# Covering a Greasy Strand Edge: A Case Study on a Plant Lipocalin

The target is a lipocalin/cytosolic fatty-acid binding domain-containing protein from flowering plants (Mesangiospermae). The binder is a 66-residue miniprotein: a long N-terminal loop followed by three helices. All structures and binding outcomes here are computed; none has been measured.

Target sequence: MTTQKKEKEVVKDLDLERYMGRWYEIASFPSIFQPKNGVDTRATYTLNPDGTVDVLNETWNSGKRAFIQGSAYKTDPKSDEAKFKVKFYVPPFLPIIPVTGDYWVLYIDPKYQHAVIGQASRSYLWILSRTAHVEEETYKQLLEKAVEEGYDVSKLQKTPQSDTPPESNAAPDDTKDQMLK

Starting binder sequence: QLKILDFEFDLDDGFSPSALIAFSAKIEEFFENNPDKVKSFLENDPEEYEEFMKFLKEFFEEYFGQ

Co-folded model of the target and the binder:
């Protein structure tokens, strides 16, 4: 006998160190702010000694890199749930507006190659992968995970990813990024 | 002296990488189109602070308040 109860909320006991690194955005719900020419959108996560995570989100709009940096931390440090807050200061060149949002890991595959991210309201959903392109069967399985969590996946739009994504340190001019704090 | 807002915008809905970059780009567009408002805010002009806060609230309401 094994009746597996399905948790409908979030991943538990996420291996944060394994979760770090680069993730390509495969699909997301549309935003009224969606860049019209954005391609190769990705996130890079780096674990800090204090347990927080540095977040770098990047996209290329007509060949020009756009990015934003932030910090992620557990919403409840004592919980085993993969529920985070991500905090950003916008815009990057004049970071005076603090913004936070929810980041709930709804699904992670056993090899930490694909993830489904959402939040309590189910108003937004995005799919991440270690590779810029995902096989159709794998993508369908990720959609099924989102449906199991109550999301309307018909809203998802595929994110354009080139065959040769930019290198991580094809860096912007240092004069554009402002000096580190 | 860089003035950070003493009010944090909490977006319970979260942000995908695409949405966050697009949101930030929209704020950049506002700054580029309204340099006098940004300058007045940075110089601590009380009248321009209220106008800047009104813009931010309307902008956030449009995006998240629907």
């Amino acid at each position: 006998m094994t009746t597996q109860k399905k948790e409908k909320e979030v991943v538990k006991d996420l291996d944060l160190e394994r979760y770090m690194g680069r993730w390509y955005e495969i699909a997301s719900f549309p935003s009224i702010f969606q860049p019209k020419n954005g391609v190769d959108t990705r996130a890079t996560y780096t674990l800090n000694p204090d347990g927080t995570v540095d977040v770098l989100n990047e996209t290329w709009n007509s060949g020009k890199r756009a990015f934003i940096q932030g910090s992620a931390y557990k919403t409840d440090p004592k919980s085993d749930e993969a529920k985070f807050k991500v905090k950003f200061y916008v815009p990057p060149f004049l970071p005076i507006i603090p913004v936070t949002g929810d980041y709930w890991v709804l699904y992670i595959d056993p090899k930490y190659q694909h993830a489904v991210i959402g939040q309590a309201s189910r108003s937004y959903l995005w799919i991440l992968s270690r590779t810029a392109h995902v096989e159709e069967e794998t993508y369908k399985q990720l959609l099924e995970k989102a449906v199991e969590e109550g999301y309307d996946v018909s809203k998802l739009q595929k994110t354009p990813q080139s065959d040769t994504p930019p290198e991580s340190n094809a860096a912007p001019d240092d004069t554009k990024d402002q000096m580190l704090k | 002296q860089l003035k950070i807002l003493d009010f944090e915008f909490d977006l319970d809905d979260g942000f995908s990488p695409s949405a966050l970059i697009a949101f930030s780009a929209k704020i950049e567009e506002f700054f580029e189109n309204n340099p006098d408002k940004v300058k007045s805010f940075l110089e601590n002009d009380p009248e321009e602070y209220e106008e800047f806060m009104k813009f931010l609230k309307e902008f956030f309401e449009e995006y998240f308040g629907q």

The site poses a mixed chemical problem. A nonpolar stretch of the target from Pro91 to Val99 offers proline rings, Phe93, Leu94 and two isoleucines, while Lys85 and Lys87 place positive charge close by. Across the site lie Phe33, Asn57, Glu58, Thr59 and Trp126. A binder must cover grease, satisfy strand backbone and respect charge, all on one surface. In the starting design, the binder's loop runs beside the target's strands, and helix 1 lies over much of the nonpolar surface.

## Arginine for Ile4, Leucine for Phe59, Lysine for Pro17

The first mutant carries arginine in place of Ile4 and lysine in place of Pro17, both in the loop, and leucine in place of Phe59 in helix 3. Predicted binding is essentially unchanged, so the starting design remains the running best. Arg4 still packs on target Tyr89 and adds Ile96. Lys17 gains a salt bridge with target Glu25 but gives up Trp126, while Leu59 loses the contact Phe59 made with target Phe33. Gains and losses may roughly cancel.

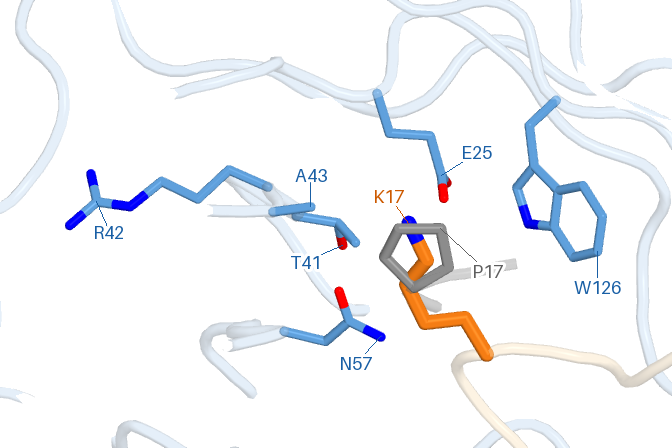
Lysine (orange) in place of the binder's Pro17 (gray), with target residues (blue) including Glu25, Asn57 and Trp126. Here and below, any dashes link polar atoms that lie close in one sampled model; a bond that most other predictions lack is treated as absent in the text.

## Isoleucine for Leu20, Alanine for Glu28

Both swaps fall in helix 1: isoleucine in place of Leu20 and alanine in place of Glu28. This mutant ranks higher, and both swaps are carried forward. The contacts hardly move. Residue 20 packs on target Ile68 and Phe88 before and after, and residue 28 stays against Pro91 and Phe93. One plausible inference is that a charged glutamate suits those two nonpolar residues poorly, though the swaps were not separated.

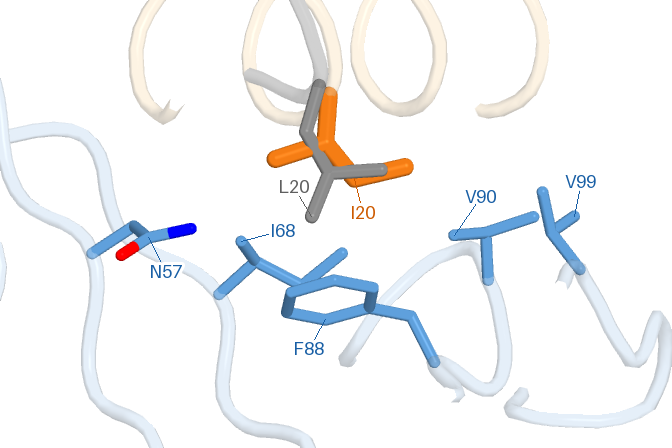
Isoleucine in place of the binder's Leu20, near target residues Ile68, Phe88 and Val90.

## Glutamine for Ala25, Leucine for Phe41, Proline for Glu62

Here glutamine replaces Ala25 in helix 1, leucine replaces Phe41 in helix 2, and proline replaces Glu62 in helix 3. Predicted affinity stays level, and none of the three is kept. Gln25 gains a hydrogen bond to target Gln34, where alanine had no steady contact. Leu41 loses the packing of Phe41 on target Ile96, and residue 62 touches nothing steadily in either form. A new polar contact offset by lost nonpolar packing would fit the level result.

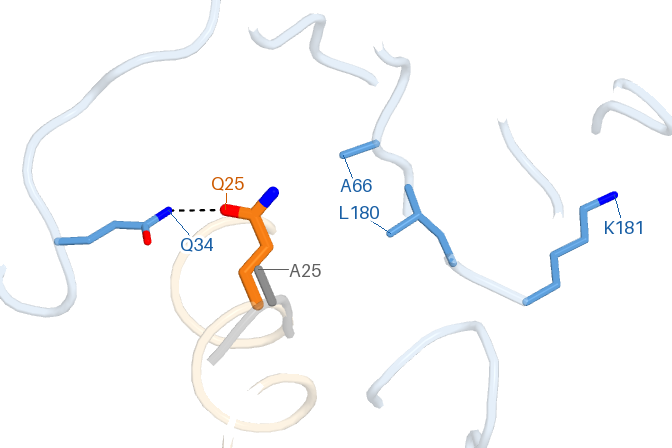
Glutamine in place of the binder's Ala25, with target residues Gln34, Ala66, Leu180 and Lys181.

## Serine for Leu5, Arginine for Gln66

This mutant has serine in place of Leu5, in the loop, and arginine in place of Gln66, at the C-terminus. Predicted binding is reduced, and the running best stands. Leu5 had paired backbone to backbone with target Ile96 and packed on Ile97; Ser5 keeps neither contact. Neighbouring Leu2 and Ile4 also lose packing, while residue 66 has no steady contact in either form. The likely reason is that small, polar serine cannot replace leucine's nonpolar cover.

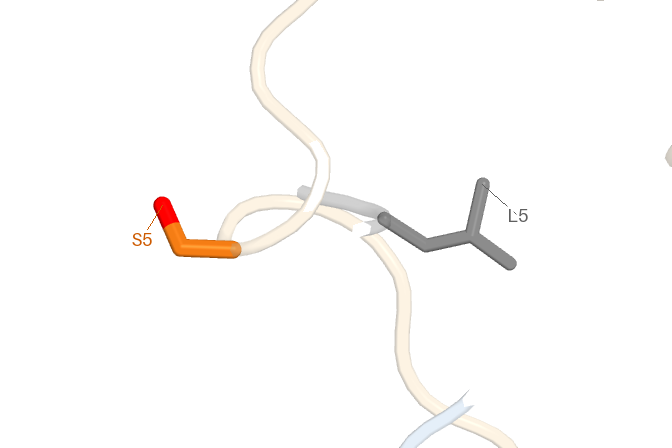
Serine in place of the binder's Leu5, with the earlier binder laid onto the new pose and no target residue close enough to be drawn.

## Tryptophan for Leu11, Histidine for Ser16

Two loop positions change: tryptophan in place of Leu11 and histidine in place of Ser16. The mutant ranks level with the running best and is set aside. Trp11 keeps its backbone hydrogen bond with target Thr100 and its packing on Val99, and adds Phe33. His16 trades Trp126 for hydrogen bonds to Glu25, Ser28 and Gln34. Meanwhile, the binder's Ser18 loses its own hydrogen bonds to Glu25, which may offset the gains.

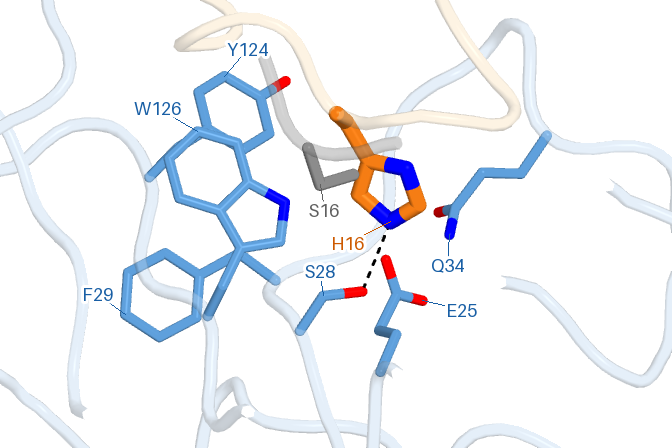
Histidine in place of the binder's Ser16, near target residues Glu25, Ser28, Gln34 and Trp126.

## Lysine for Glu8, Valine for Ile21, Leucine for Phe41

Lysine replaces Glu8 in the loop, valine replaces Ile21 in helix 1, and leucine again replaces Phe41 in helix 2. Predicted binding is unchanged, and nothing is carried forward. That is surprising, because Glu8 had a salt bridge with target Lys87 and a hydrogen bond to Thr100, while Lys8 has no steady contact. Val21 drops Glu58 but reaches Ala66, and Leu41 again loses Ile96. The contacts alone do not explain why these losses cost so little.

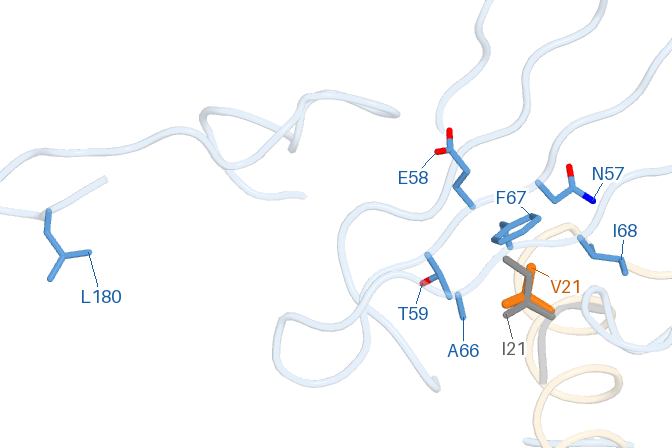
Valine in place of the binder's Ile21, with target residues including Asn57, Thr59 and Ala66.

## Glutamine for Asp13, Leucine for Phe15, Phenylalanine for Ile21

The loop takes glutamine in place of Asp13 and leucine in place of Phe15, and helix 1 takes phenylalanine in place of Ile21. Predicted affinity increases, and all three swaps join the running best. Phe21 holds Asn57, Glu58 and Thr59 and extends over Ala66, Phe67 and Ile68. Leu15 keeps its earlier partners and adds Val86, while Gln13 moves from Ser123 and Tyr124 to Ile32. The broader nonpolar cover from Phe21 probably helps, but the three swaps came together.

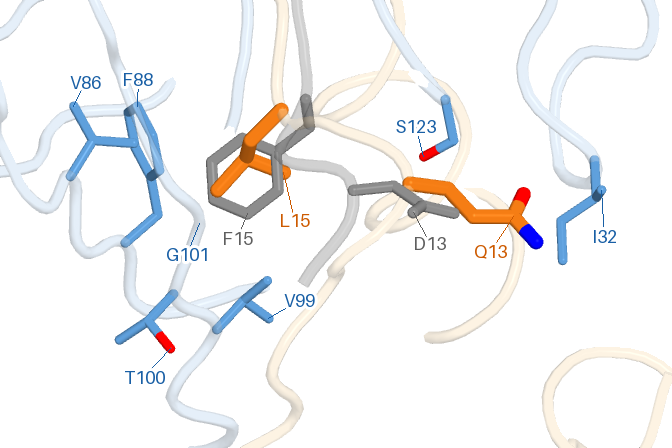
Leucine in place of the binder's Phe15 and glutamine in place of Asp13, near target residues Ile32, Val86, Phe88 and Ser123.

## Tryptophan for Phe9, Leucine for Ala22, Glutamate for Leu42

This mutant combines tryptophan in place of Phe9 in the loop, leucine in place of Ala22 in helix 1, and glutamate in place of Leu42 in helix 2. It ranks far lower, and the running best is untouched. Before the change, Phe9 packed on target Ile97 and Val99 and shared backbone hydrogen bonds with Pro98 and Thr100; Leu42 covered Leu94 and Ile96. The model settles on no trustworthy placement for the mutant, so its new contacts cannot be read. A charged glutamate facing nonpolar residues is one possible cause.

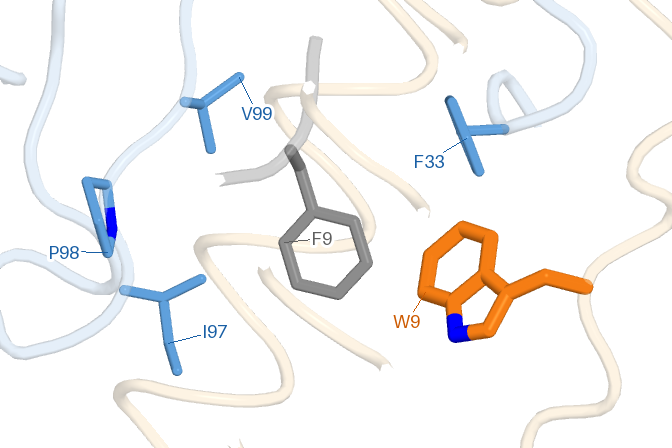
Tryptophan in place of the binder's Phe9, laid onto the earlier design's pose, with target residues Phe33, Ile97, Pro98 and Val99.

## Lysine for Phe7, Methionine for Phe31, Isoleucine for Leu56

Lysine stands in place of Phe7 in the loop, methionine in place of Phe31 in helix 1, and isoleucine in place of Leu56 in helix 3. Predicted binding is improved, and the three swaps are kept. Met31 still packs on target Pro91, Leu94 and Ile96 but gives up Phe93 and Ile97. Ile56 packs firmly on Ile97, which Leu56 only grazed, and residue 7 stays at the margin near Pro98. The firmer contact at Ile97 may contribute, though no single swap can be credited.

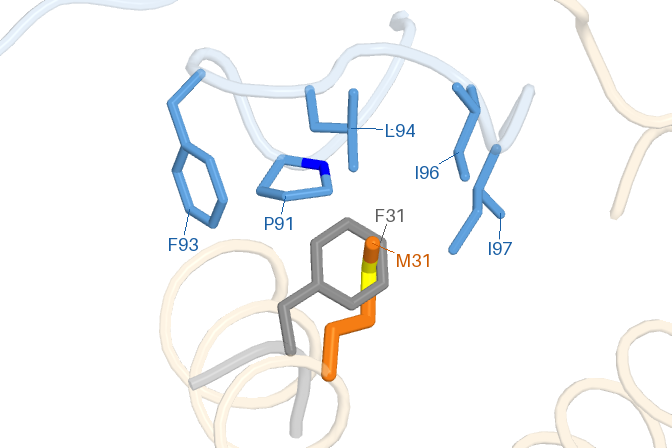
Methionine in place of the binder's Phe31, with target residues Pro91, Phe93, Leu94, Ile96 and Ile97.

## Isoleucine for Ala28, Tyrosine for Phe41, Leucine for Phe64

The swaps are isoleucine in place of Ala28 in helix 1, tyrosine in place of Phe41 in helix 2, and leucine in place of Phe64 in helix 3. Predicted affinity decreases, and all three are dropped. Ile28 keeps Pro91 and Phe93, and Tyr41 keeps Ile96. Leu64 holds target Phe33 but loses Ile32, the one contact lost among the changed positions. The smaller, non-aromatic side chain at 64 may therefore matter, but the evidence is thin.

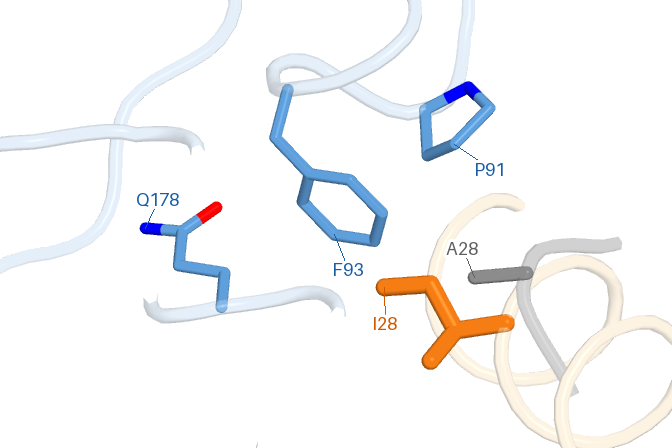
Isoleucine in place of the binder's Ala28, near target residues Pro91, Phe93 and Gln178.

## Glycine for Gln13, Isoleucine for Phe21, Glutamate for Ala28

Glycine replaces Gln13 in the loop, while helix 1 returns to two earlier residues: isoleucine in place of Phe21 and glutamate in place of Ala28. The mutant ranks lower, and the running best is retained. Ile21 keeps Asn57, Glu58 and Thr59 but loses Ala66, Phe67 and Ile68. Glu28 remains on Pro91 and Phe93, and residue 13 makes only loose contact in either form. Lost nonpolar cover at 21 is a reasonable partial explanation.

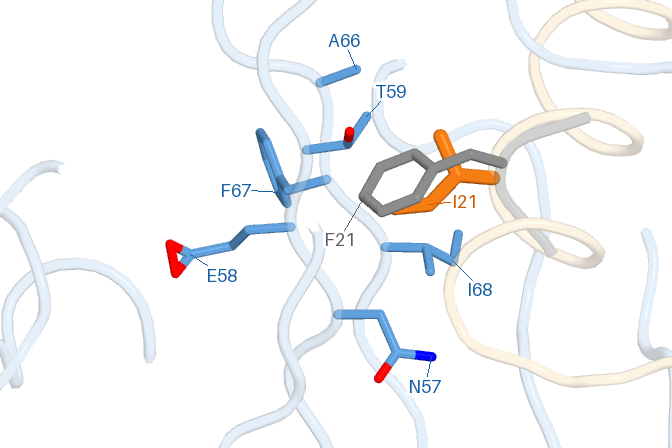
Isoleucine in place of the binder's Phe21, with target residues Asn57, Glu58, Thr59, Ala66, Phe67 and Ile68.

## Valine for Leu11, Proline for Asp12, Glutamate for Ala22

The loop receives valine in place of Leu11 and proline in place of Asp12; helix 1 receives glutamate in place of Ala22. Predicted binding is improved, and the trio is carried forward. Val11 loses packing on target Val99 but keeps the backbone hydrogen bond with Thr100. Pro12 keeps its backbone's hydrogen bond to Gln119. Glu22 gains a hydrogen bond to Ser31 and packs on Ser31 and Lys36, a polar and partly positive patch that probably suits an acidic side chain.

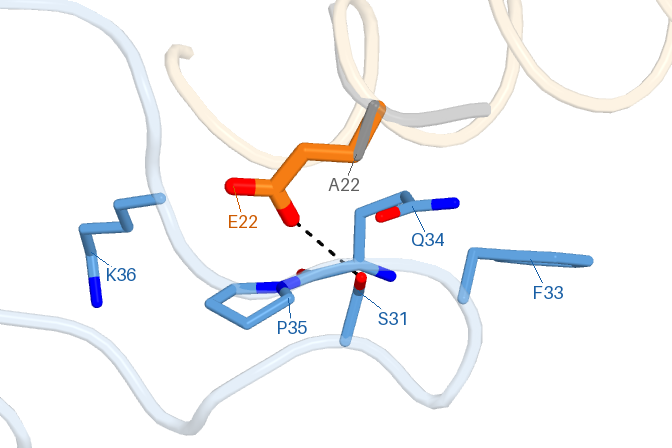
Glutamate in place of the binder's Ala22, near target residues Ser31, Phe33 and Lys36.

## Proline for Lys3, Leucine for Phe30, Leucine for Phe55

Proline replaces Lys3 in the loop, and leucine replaces both Phe30 in helix 1 and Phe55 in helix 3. This mutant ranks higher, and its swaps enter the running best. Yet residue 3 only brushes target Ile96 before and after, and residues 30 and 55 have no steady target contact in either form. Small shifts elsewhere go both ways, so the interface does not explain the gain.

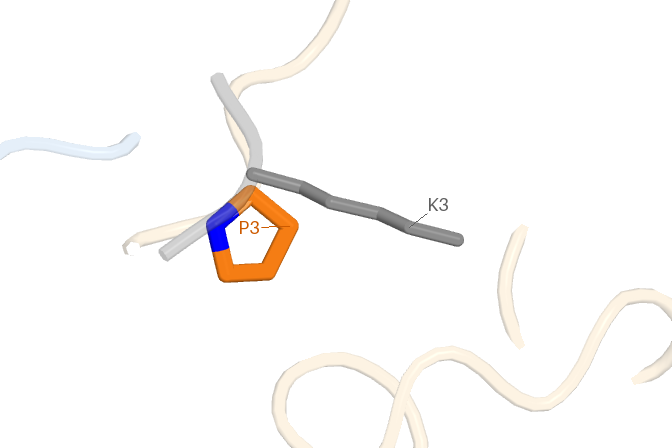
Proline in place of the binder's Lys3, with no target residue close enough to be drawn.

## Valine for Ile4, Aspartate for Ala25, Lysine for Asp36

The changes are valine in place of Ile4 in the loop, aspartate in place of Ala25 in helix 1, and lysine in place of Asp36 in helix 2. Predicted affinity is about the same, so the running best is kept as it was. Val4 stays on target Tyr89 and Ile96 but loses Pro98, as a shorter nonpolar side chain might. Positions 25 and 36 have no steady target contact in either form.

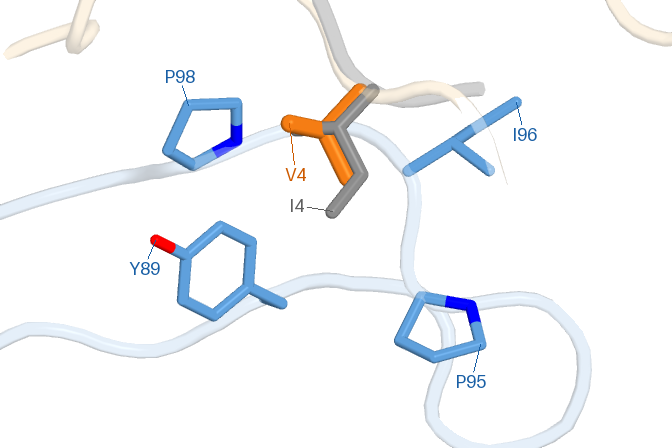
Valine in place of the binder's Ile4, with target residues Tyr89, Pro95, Ile96 and Pro98.

## Glycine for Leu5, Aspartate for Gln13

Two loop swaps meet here: glycine in place of Leu5 and aspartate in place of Gln13. Predicted binding is sharply reduced, and neither swap is kept. Gly5 loses both the backbone pairing with target Ile96 and the packing on Ile97, and nearby Leu2 lets go of Leu94 and Pro95. Asp13 only grazes the surface where Gln13 packed on Ser31 and Tyr124. With no side chain to cover Ile97, glycine is a likely contributor, though the aspartate may add to the loss.

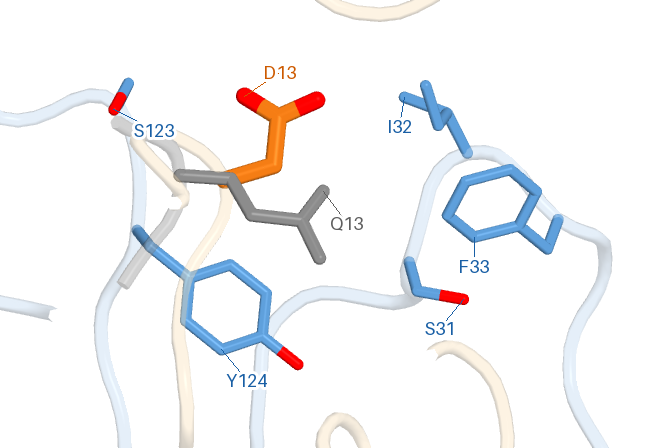
Aspartate in place of the binder's Gln13, near target residues Ser31, Ile32, Ser123 and Tyr124.

## The Best Design

The overall best is the mutant that brought in Pro3, Leu30 and Leu55 on top of the earlier accepted swaps. It is predicted to bind far better than the starting design, with a confident modelled interface.

Best binder sequence: QLPILDKEFDVPQGLSPSAIFEFSAKIAELMENNPDKVKSFLENDPEEYEEFMKLIKEFFEEYFGQ

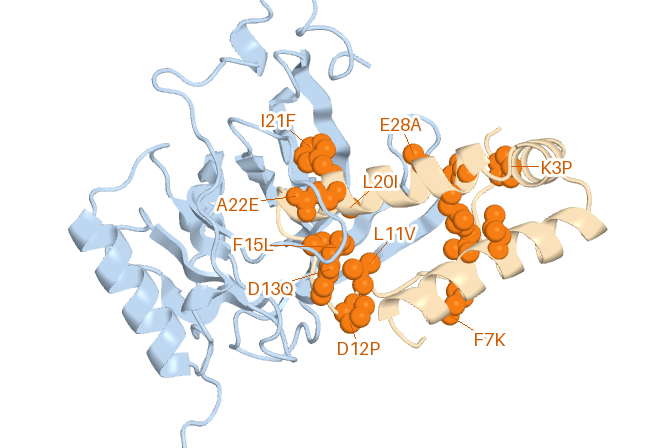
The whole complex, with the target in pale blue, the binder in pale orange and the side chains that differ from the start shown as orange spheres.

## What This Target Wants from a Binder

The predictions favor a loop that pairs with the target's strand and keeps its nonpolar side chains. Leu5 is the clearest case: serine and glycine both lose the contacts with Ile96 and Ile97, and both mutants rank lower, although each carried a second swap. Phe9 and residue 11 also pair with the strand backbone. Position 11 tolerates leucine, tryptophan or valine, all of which keep the bond with Thr100; tryptophan at 9 appears only in a mutant that fails as a whole.

In helix 1, position 21 favors a large aromatic. Phenylalanine arrives with a gain, and the return to isoleucine comes with a loss. Position 28, against Pro91 and Phe93, seems to favor small, uncharged alanine over glutamate or isoleucine. Glutamate suits position 22, near Ser31 and Lys36. Nonpolar residues at 20, 31, 42 and 56 cover the rest of the greasy surface, where a buried charge is a risk.

At position 13, glutamine looks preferable to aspartate or glycine. Acidic residues at 8 and 10 match Lys87 and Lys85 in charge, but lysine at 8 costs nothing visible, so that salt bridge should not be counted as essential. Positions 4 and 41 also tolerate some change. Most of these lessons come from swaps made together, so they are best held as leanings until each is tested alone.